Designing a nanobody against a bacterial nucleotidyltransferase domain-containing protein

The target is a bacterial nucleotidyltransferase domain-containing protein, shown here in what may be just one domain: MISRITNGTISNHIAGLCQSIVDKFRPHKVILFGSYAYGTPAPDSDIDLLVVMPYAGKEMEKMVEVRRLLDSSMPVDVLVKTPHQIEEQIGLGDLFINEVLEKGKVLYEAGDS

The starting nanobody, numbered sequentially like the target rather than by an antibody scheme: QVQLVESGGGLVQAGGSLRLSCAASGYIANIIQIGWFRQAPGKEREGVAAMMMFPSRMLYADSVKGRFTISRDKGKNTVYLQMDSLKPEDTATYYCAADIDTEDGGSSRQWGQGTQVTVSS

All structures and outcomes here come from computational prediction, and none has been measured in an assay.

1. What happens with glutamate in place of Gly106, in the binder's CDR3 loop? Result: Predicted affinity is about the same, so the starting design remains the incumbent, the best so far. Glycine only grazes the target's Tyr55, Gly57, Glu59 and Gln85, and glutamate similarly brushes His84 and Gln85. The binder's Gly105 gains a backbone hydrogen bond to target Gln85, with no evident benefit. Position 106 seems peripheral enough to accept a charged side chain.

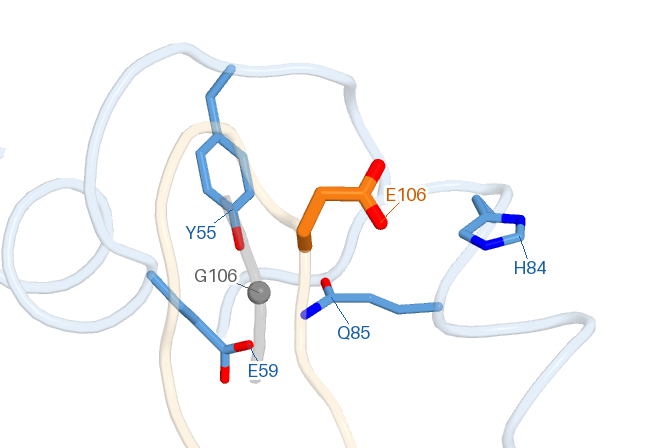
Glutamate in place of Gly106 near target Tyr55, Glu59, His84 and Gln85, with the old side chain gray, the new one orange and target residues blue. Here and below, any dashes link polar atoms that lie close in one sampled model; the description keeps to bonds found in a majority of the models.

2. How does the binder fare with proline in place of Phe54, in CDR2? Result: Predicted affinity decreases sharply, and the mutation is dropped. Phenylalanine packs against Met60 in a target helix, a good match of aromatic ring and flexible nonpolar side chain. With proline, no reliable bound structure emerges. Losing the ring may be the cause, as may stiffening the backbone next to the binder's Pro55.

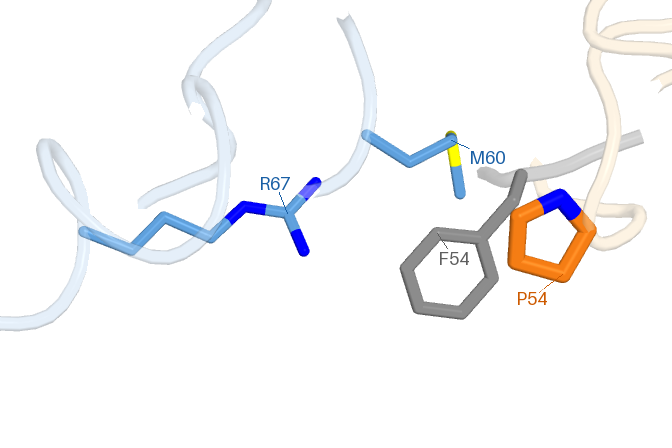
Proline in place of Phe54, with target Met60 and Arg67.

3. What follows from alanine in place of Ile32, in CDR1, together with leucine in place of Pro55, in CDR2? Result: There is a large decrease in predicted affinity, and neither mutation is kept. In the incumbent, Ile32 lightly touches target Glu59 and Met60, while Pro55 rests against target Asp77. The new design cannot be placed on the target with confidence, and the two mutations' effects cannot be separated.

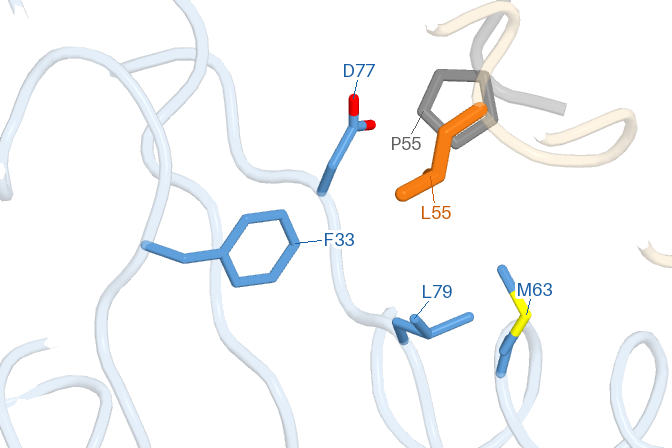
Leucine in place of Pro55, with target Phe33, Met63, Asp77 and Leu79.

4. What about glutamine in place of Ile32, on its own? Result: Predicted affinity decreases steeply, so the incumbent stands. The binding mode becomes uncertain, which isoleucine's faint contacts with target Glu59 and Met60 hardly explain. Its branched nonpolar side chain may support the binder's own loops, a role that would suit neither glutamine nor the earlier alanine.

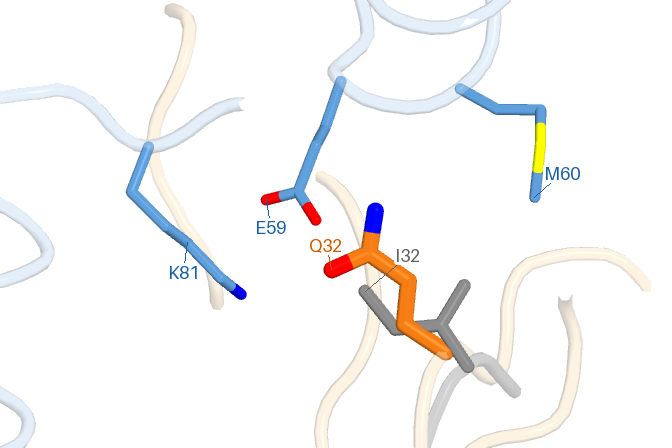
Glutamine in place of Ile32, with target Glu59, Met60 and Lys81.

5. How does isoleucine in place of Asp101, in CDR3, affect the design? Result: It brings a large decrease in predicted affinity and is discarded. Aspartate packs against target Lys58 and Glu59 and hydrogen bonds to the backbone of Glu59 and Met60. A carboxylate suits the exposed backbone NH groups typical of a helix's start. Isoleucine cannot accept such bonds, which plausibly explains why the design has no dependable placement.

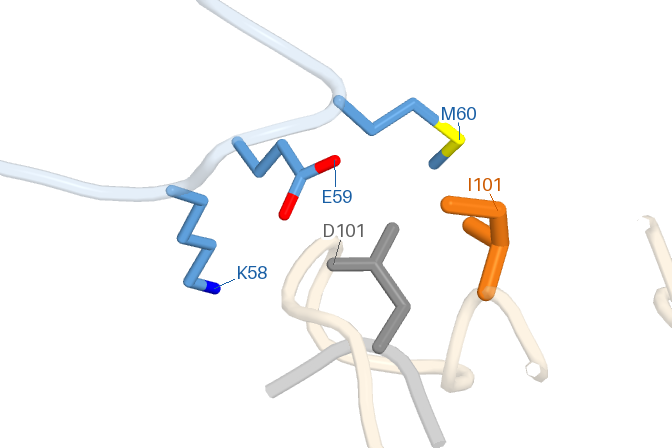
Isoleucine in place of Asp101, with target Lys58, Glu59 and Met60.

6. What comes of glycine in place of Pro55, combined with leucine in place of Gly106? Result: Predicted affinity barely moves, and the incumbent is retained. Glycine gives up proline's contact with target Asp77, and leucine only skims target His84. A backbone hydrogen bond with target Gly57 passes from the binder's Glu103 to its Asp104. The proline contact looks dispensable, at least in this combination.

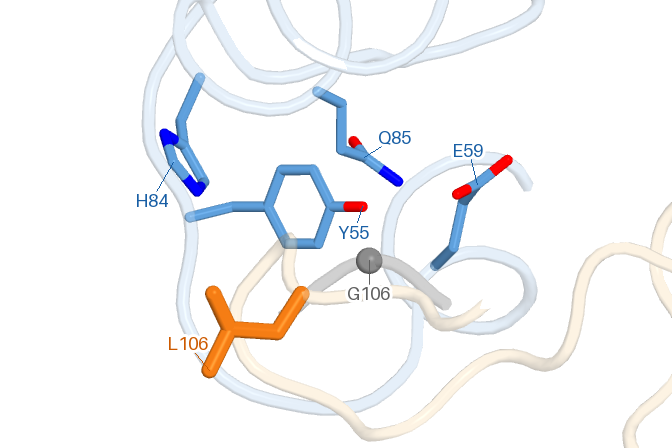
Leucine in place of Gly106, with target Tyr55, Glu59, His84 and Gln85.

7. What is the effect of aspartate in place of Leu59, in the binder's CDR2? Result: Predicted affinity decreases, and leucine stays. It lies against target Leu95 and Phe96, a hydrophobic patch on a helix, whereas the aspartate design has no trustworthy bound arrangement. A short, charged side chain would probably shed water here without gaining a partner in return.

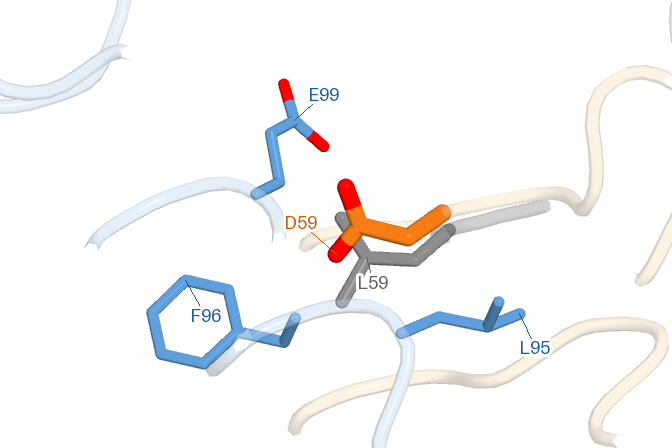
Aspartate in place of Leu59, with target Leu95, Phe96 and Glu99.

8. How does CDR3 respond to isoleucine in place of Thr102 and arginine in place of Gly106? Result: Predicted affinity increases, and this design becomes the incumbent, carrying both mutations forward. Threonine grazed target Gly57 and Lys58, but isoleucine has no persistent contact, and arginine merely brushes target Gln85. Elsewhere, the binder's Glu103 now packs against target Gly57, and its Asp104 hydrogen bonds to that glycine's backbone. Binder Leu59 loses its contact with target Leu95, while binder Asp101 loses its packing on target Lys58 and its bond to Met60. The gain may come from a resettled loop, but neither mutation can be credited alone.

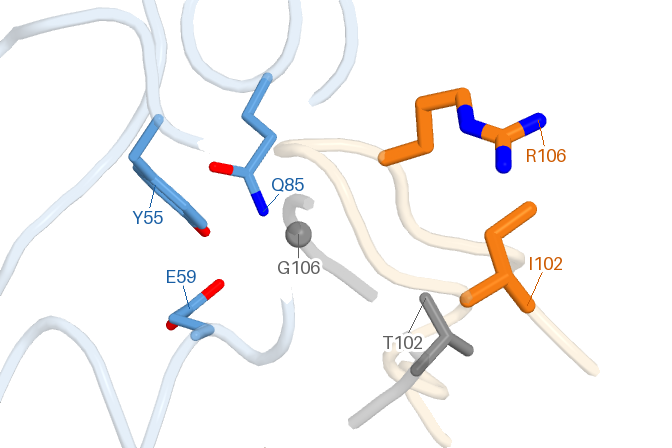
Arginine in place of Gly106 and isoleucine in place of Thr102, with target Tyr55, Glu59 and Gln85.

9. What does aspartate in place of Gly105, also in CDR3, do? Result: Predicted affinity decreases greatly, and glycine is kept. In the incumbent, its backbone hydrogen bonds to target Thr82; aspartate only packs against that residue. The binder's Ile32 gains packing on target Met60, and its Asp101 recovers the contacts with target Lys58 and Met60, but these do not compensate. The loop may need glycine's backbone freedom to make the Thr82 bond.

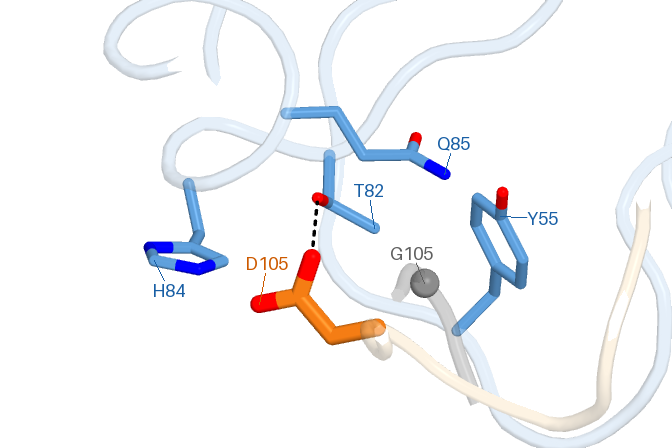
Aspartate in place of Gly105, with target Tyr55, Thr82, His84 and Gln85.

10. What if CDR3 has tyrosine in place of Glu103? Result: Predicted affinity is essentially unchanged, as is the incumbent. Glutamate packs against target Gly57 and Lys58 and forms a salt bridge with the lysine. Tyrosine retains only the packing on Lys58. Either the salt bridge contributes little, or a ring against lysine's hydrocarbon stem serves about as well.

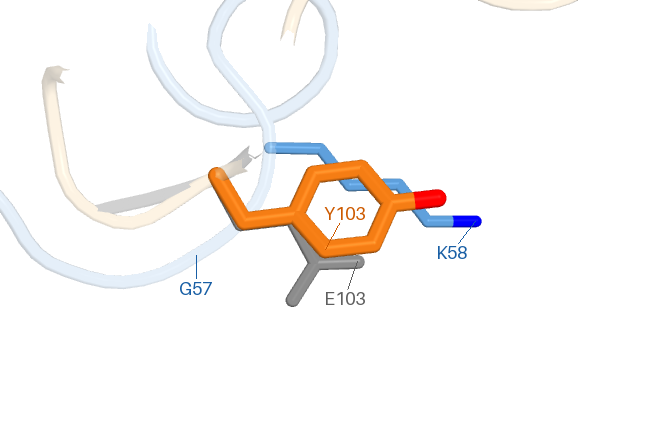
Tyrosine in place of Glu103, with target Gly57 and Lys58.

11. How does CDR2 take tyrosine in place of Phe54 along with asparagine in place of Arg57? Result: A steep decrease in predicted affinity rules out the pair. In the incumbent, Phe54 nestles against target Met60, Val64 and Arg67, while Arg57 packs on target Phe33 and forms salt bridges with Asp48 and Asp77. The new design yields no convincing complex. Tyrosine brings a hydroxyl to a largely nonpolar site, and asparagine lacks arginine's reach and charge, so either or both could be responsible.

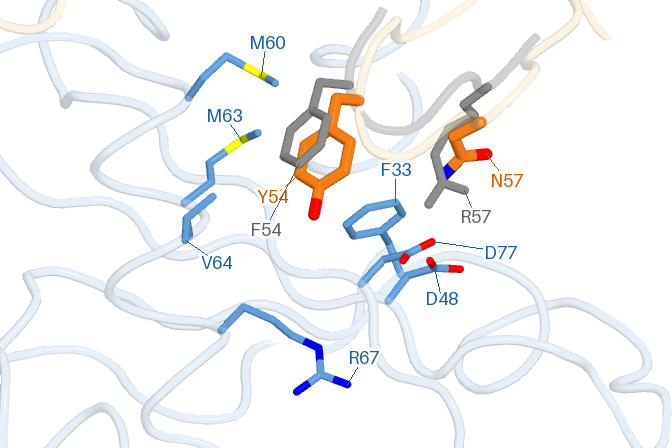
Tyrosine in place of Phe54 and asparagine in place of Arg57, with target Phe33, Asp48, Met60, Met63, Val64, Arg67 and Asp77.

12. What changes with isoleucine in place of Met52, in CDR2? Result: Predicted affinity stays roughly level, and the incumbent keeps methionine. Both side chains pack against target Leu79 and Phe96. This patch appears to need nonpolar bulk without being particular about its shape.

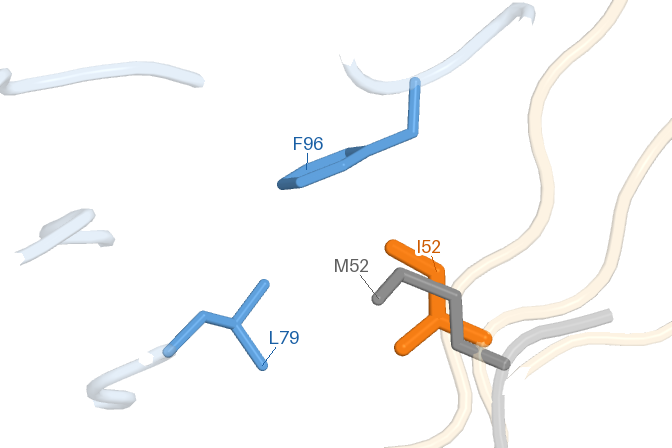
Isoleucine in place of Met52, with target Leu79 and Phe96.

13. And glutamate in place of Gly105? Result: Predicted affinity decreases by a wide margin, so the incumbent holds. Glutamate packs against target Tyr55 and hydrogen bonds to its backbone, replacing glycine's bond to target Thr82. The binder's Ile32 and Asp101 gain the same contacts as in design 9. Both acidic replacements lose the Thr82 bond, suggesting that the loop shape glycine allows matters more than added contacts.

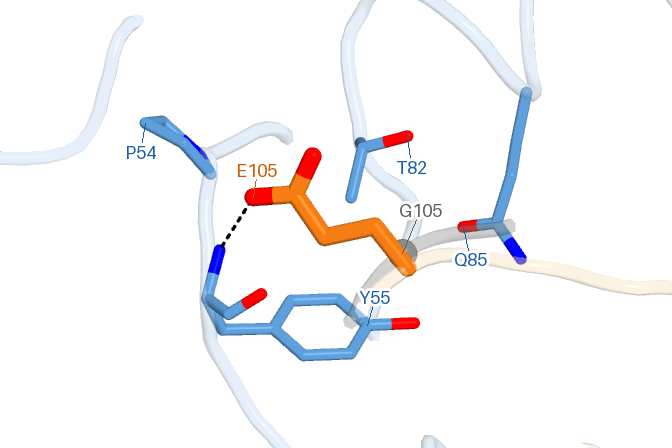
Glutamate in place of Gly105, with target Pro54, Tyr55, Thr82 and Gln85.

14. How does lysine in place of Gln33, in CDR1, turn out? Result: The decrease in predicted affinity is large, and glutamine stays. Its hydrogen bond to target Asp94 becomes a salt bridge, and the binder's Pro55 gains packing on target Leu79. These contacts do not explain the loss. Possibly lysine is costly to bury, or crowds the binder's Arg109, which pairs with the same aspartate in the starting design.

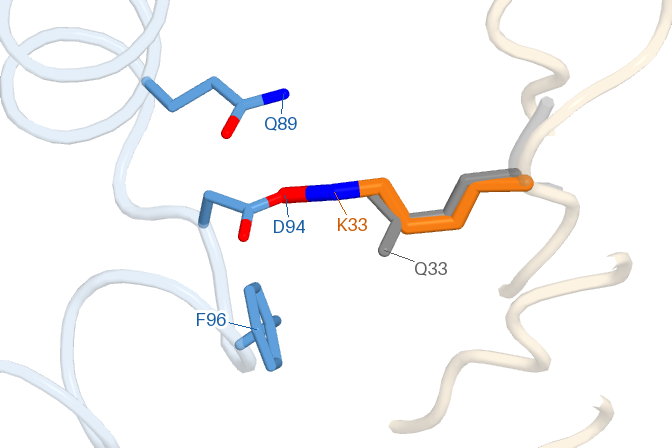
Lysine in place of Gln33, with target Gln89, Asp94 and Phe96.

15. What happens with leucine in place of Asp99, in CDR3? Result: Predicted affinity increases, making this design the incumbent. The binder's aspartate sat close to target Asp94, pressing two negative charges together, whereas leucine just grazes target Lys81 and Gln89. Binder Leu59 also regains its packing on target Leu95, and binder Ser107 forms a hydrogen bond to target Gln85. Since leucine touches so little, relief of repulsion is a likely source of the gain.

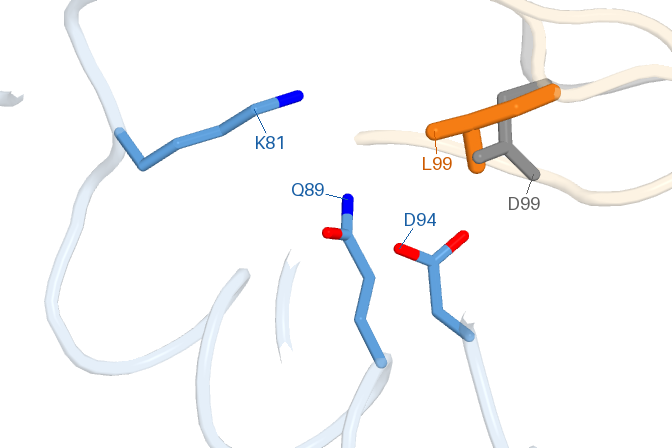
Leucine in place of Asp99, with target Lys81, Gln89 and Asp94.

16. What follows from tyrosine in place of Leu99 together with leucine in place of Gly105? Result: Predicted affinity decreases heavily, and neither mutation is adopted. Tyrosine packs against target Gln89 and hydrogen bonds to it, but leucine at 105 loses the bond to target Thr82 and finds no lasting contact. The binder's Ile32 and Asp101 gain the same contacts as in designs 9 and 13. That resemblance points toward the loss of glycine, although tyrosine's own effect is unknown.

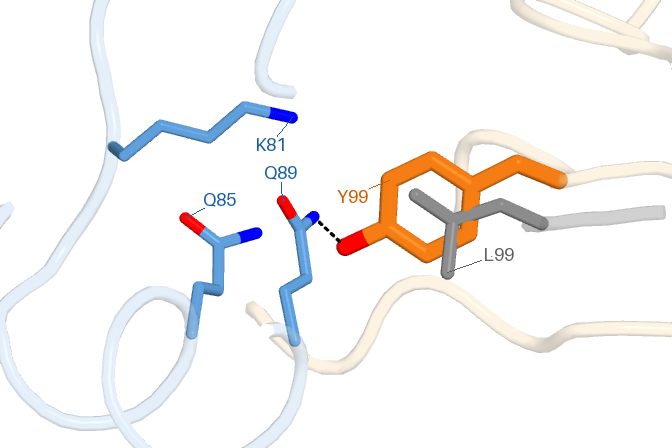
Tyrosine in place of Leu99, with target Lys81, Gln85 and Gln89.

The best overall is design 15, with leucine in place of Asp99, isoleucine in place of Thr102 and arginine in place of Gly106. Its predicted affinity is far higher than the starting design's, and its modelled interface is moderately confident.

Its sequence is: QVQLVESGGGLVQAGGSLRLSCAASGYIANIIQIGWFRQAPGKEREGVAAMMMFPSRMLYADSVKGRFTISRDKGKNTVYLQMDSLKPEDTATYYCAALIDIEDGRSSRQWGQGTQVTVSS

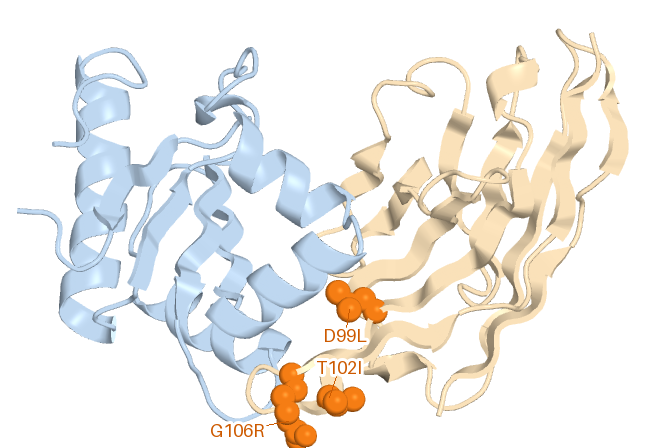
The whole final complex, with the target pale blue, the binder pale orange and the side chains that differ from the start as orange spheres.

Against this target, the predictions favor nonpolar side chains in CDR2: phenylalanine at 54 against target Met60 and Met63, methionine or isoleucine at 52 against Leu79 and Phe96, and leucine at 59 against Leu95 and Phe96. They also favor keeping Ile32 in CDR1, despite its sparse contacts. The binder's Arg57 pairs with target Asp48, though its importance is never tested alone.

In CDR3, they favor aspartate at 101 for the backbone of target Glu59, and glycine at 105 for the bond to target Thr82, with the binder's Asp104 holding the backbone of target Gly57. Around target Asp94, the preferred arrangement is a neutral glutamine at binder position 33, the existing Arg109, and uncharged leucine at 99. Binder positions 103 and 106 look tolerant, and isoleucine at 102 with arginine at 106 helps as a pair.

The predictions argue against an acid at binder position 59 or 99, lysine at 33, proline at 54, isoleucine at 101 and a side chain at 105, even where the mutation adds contacts.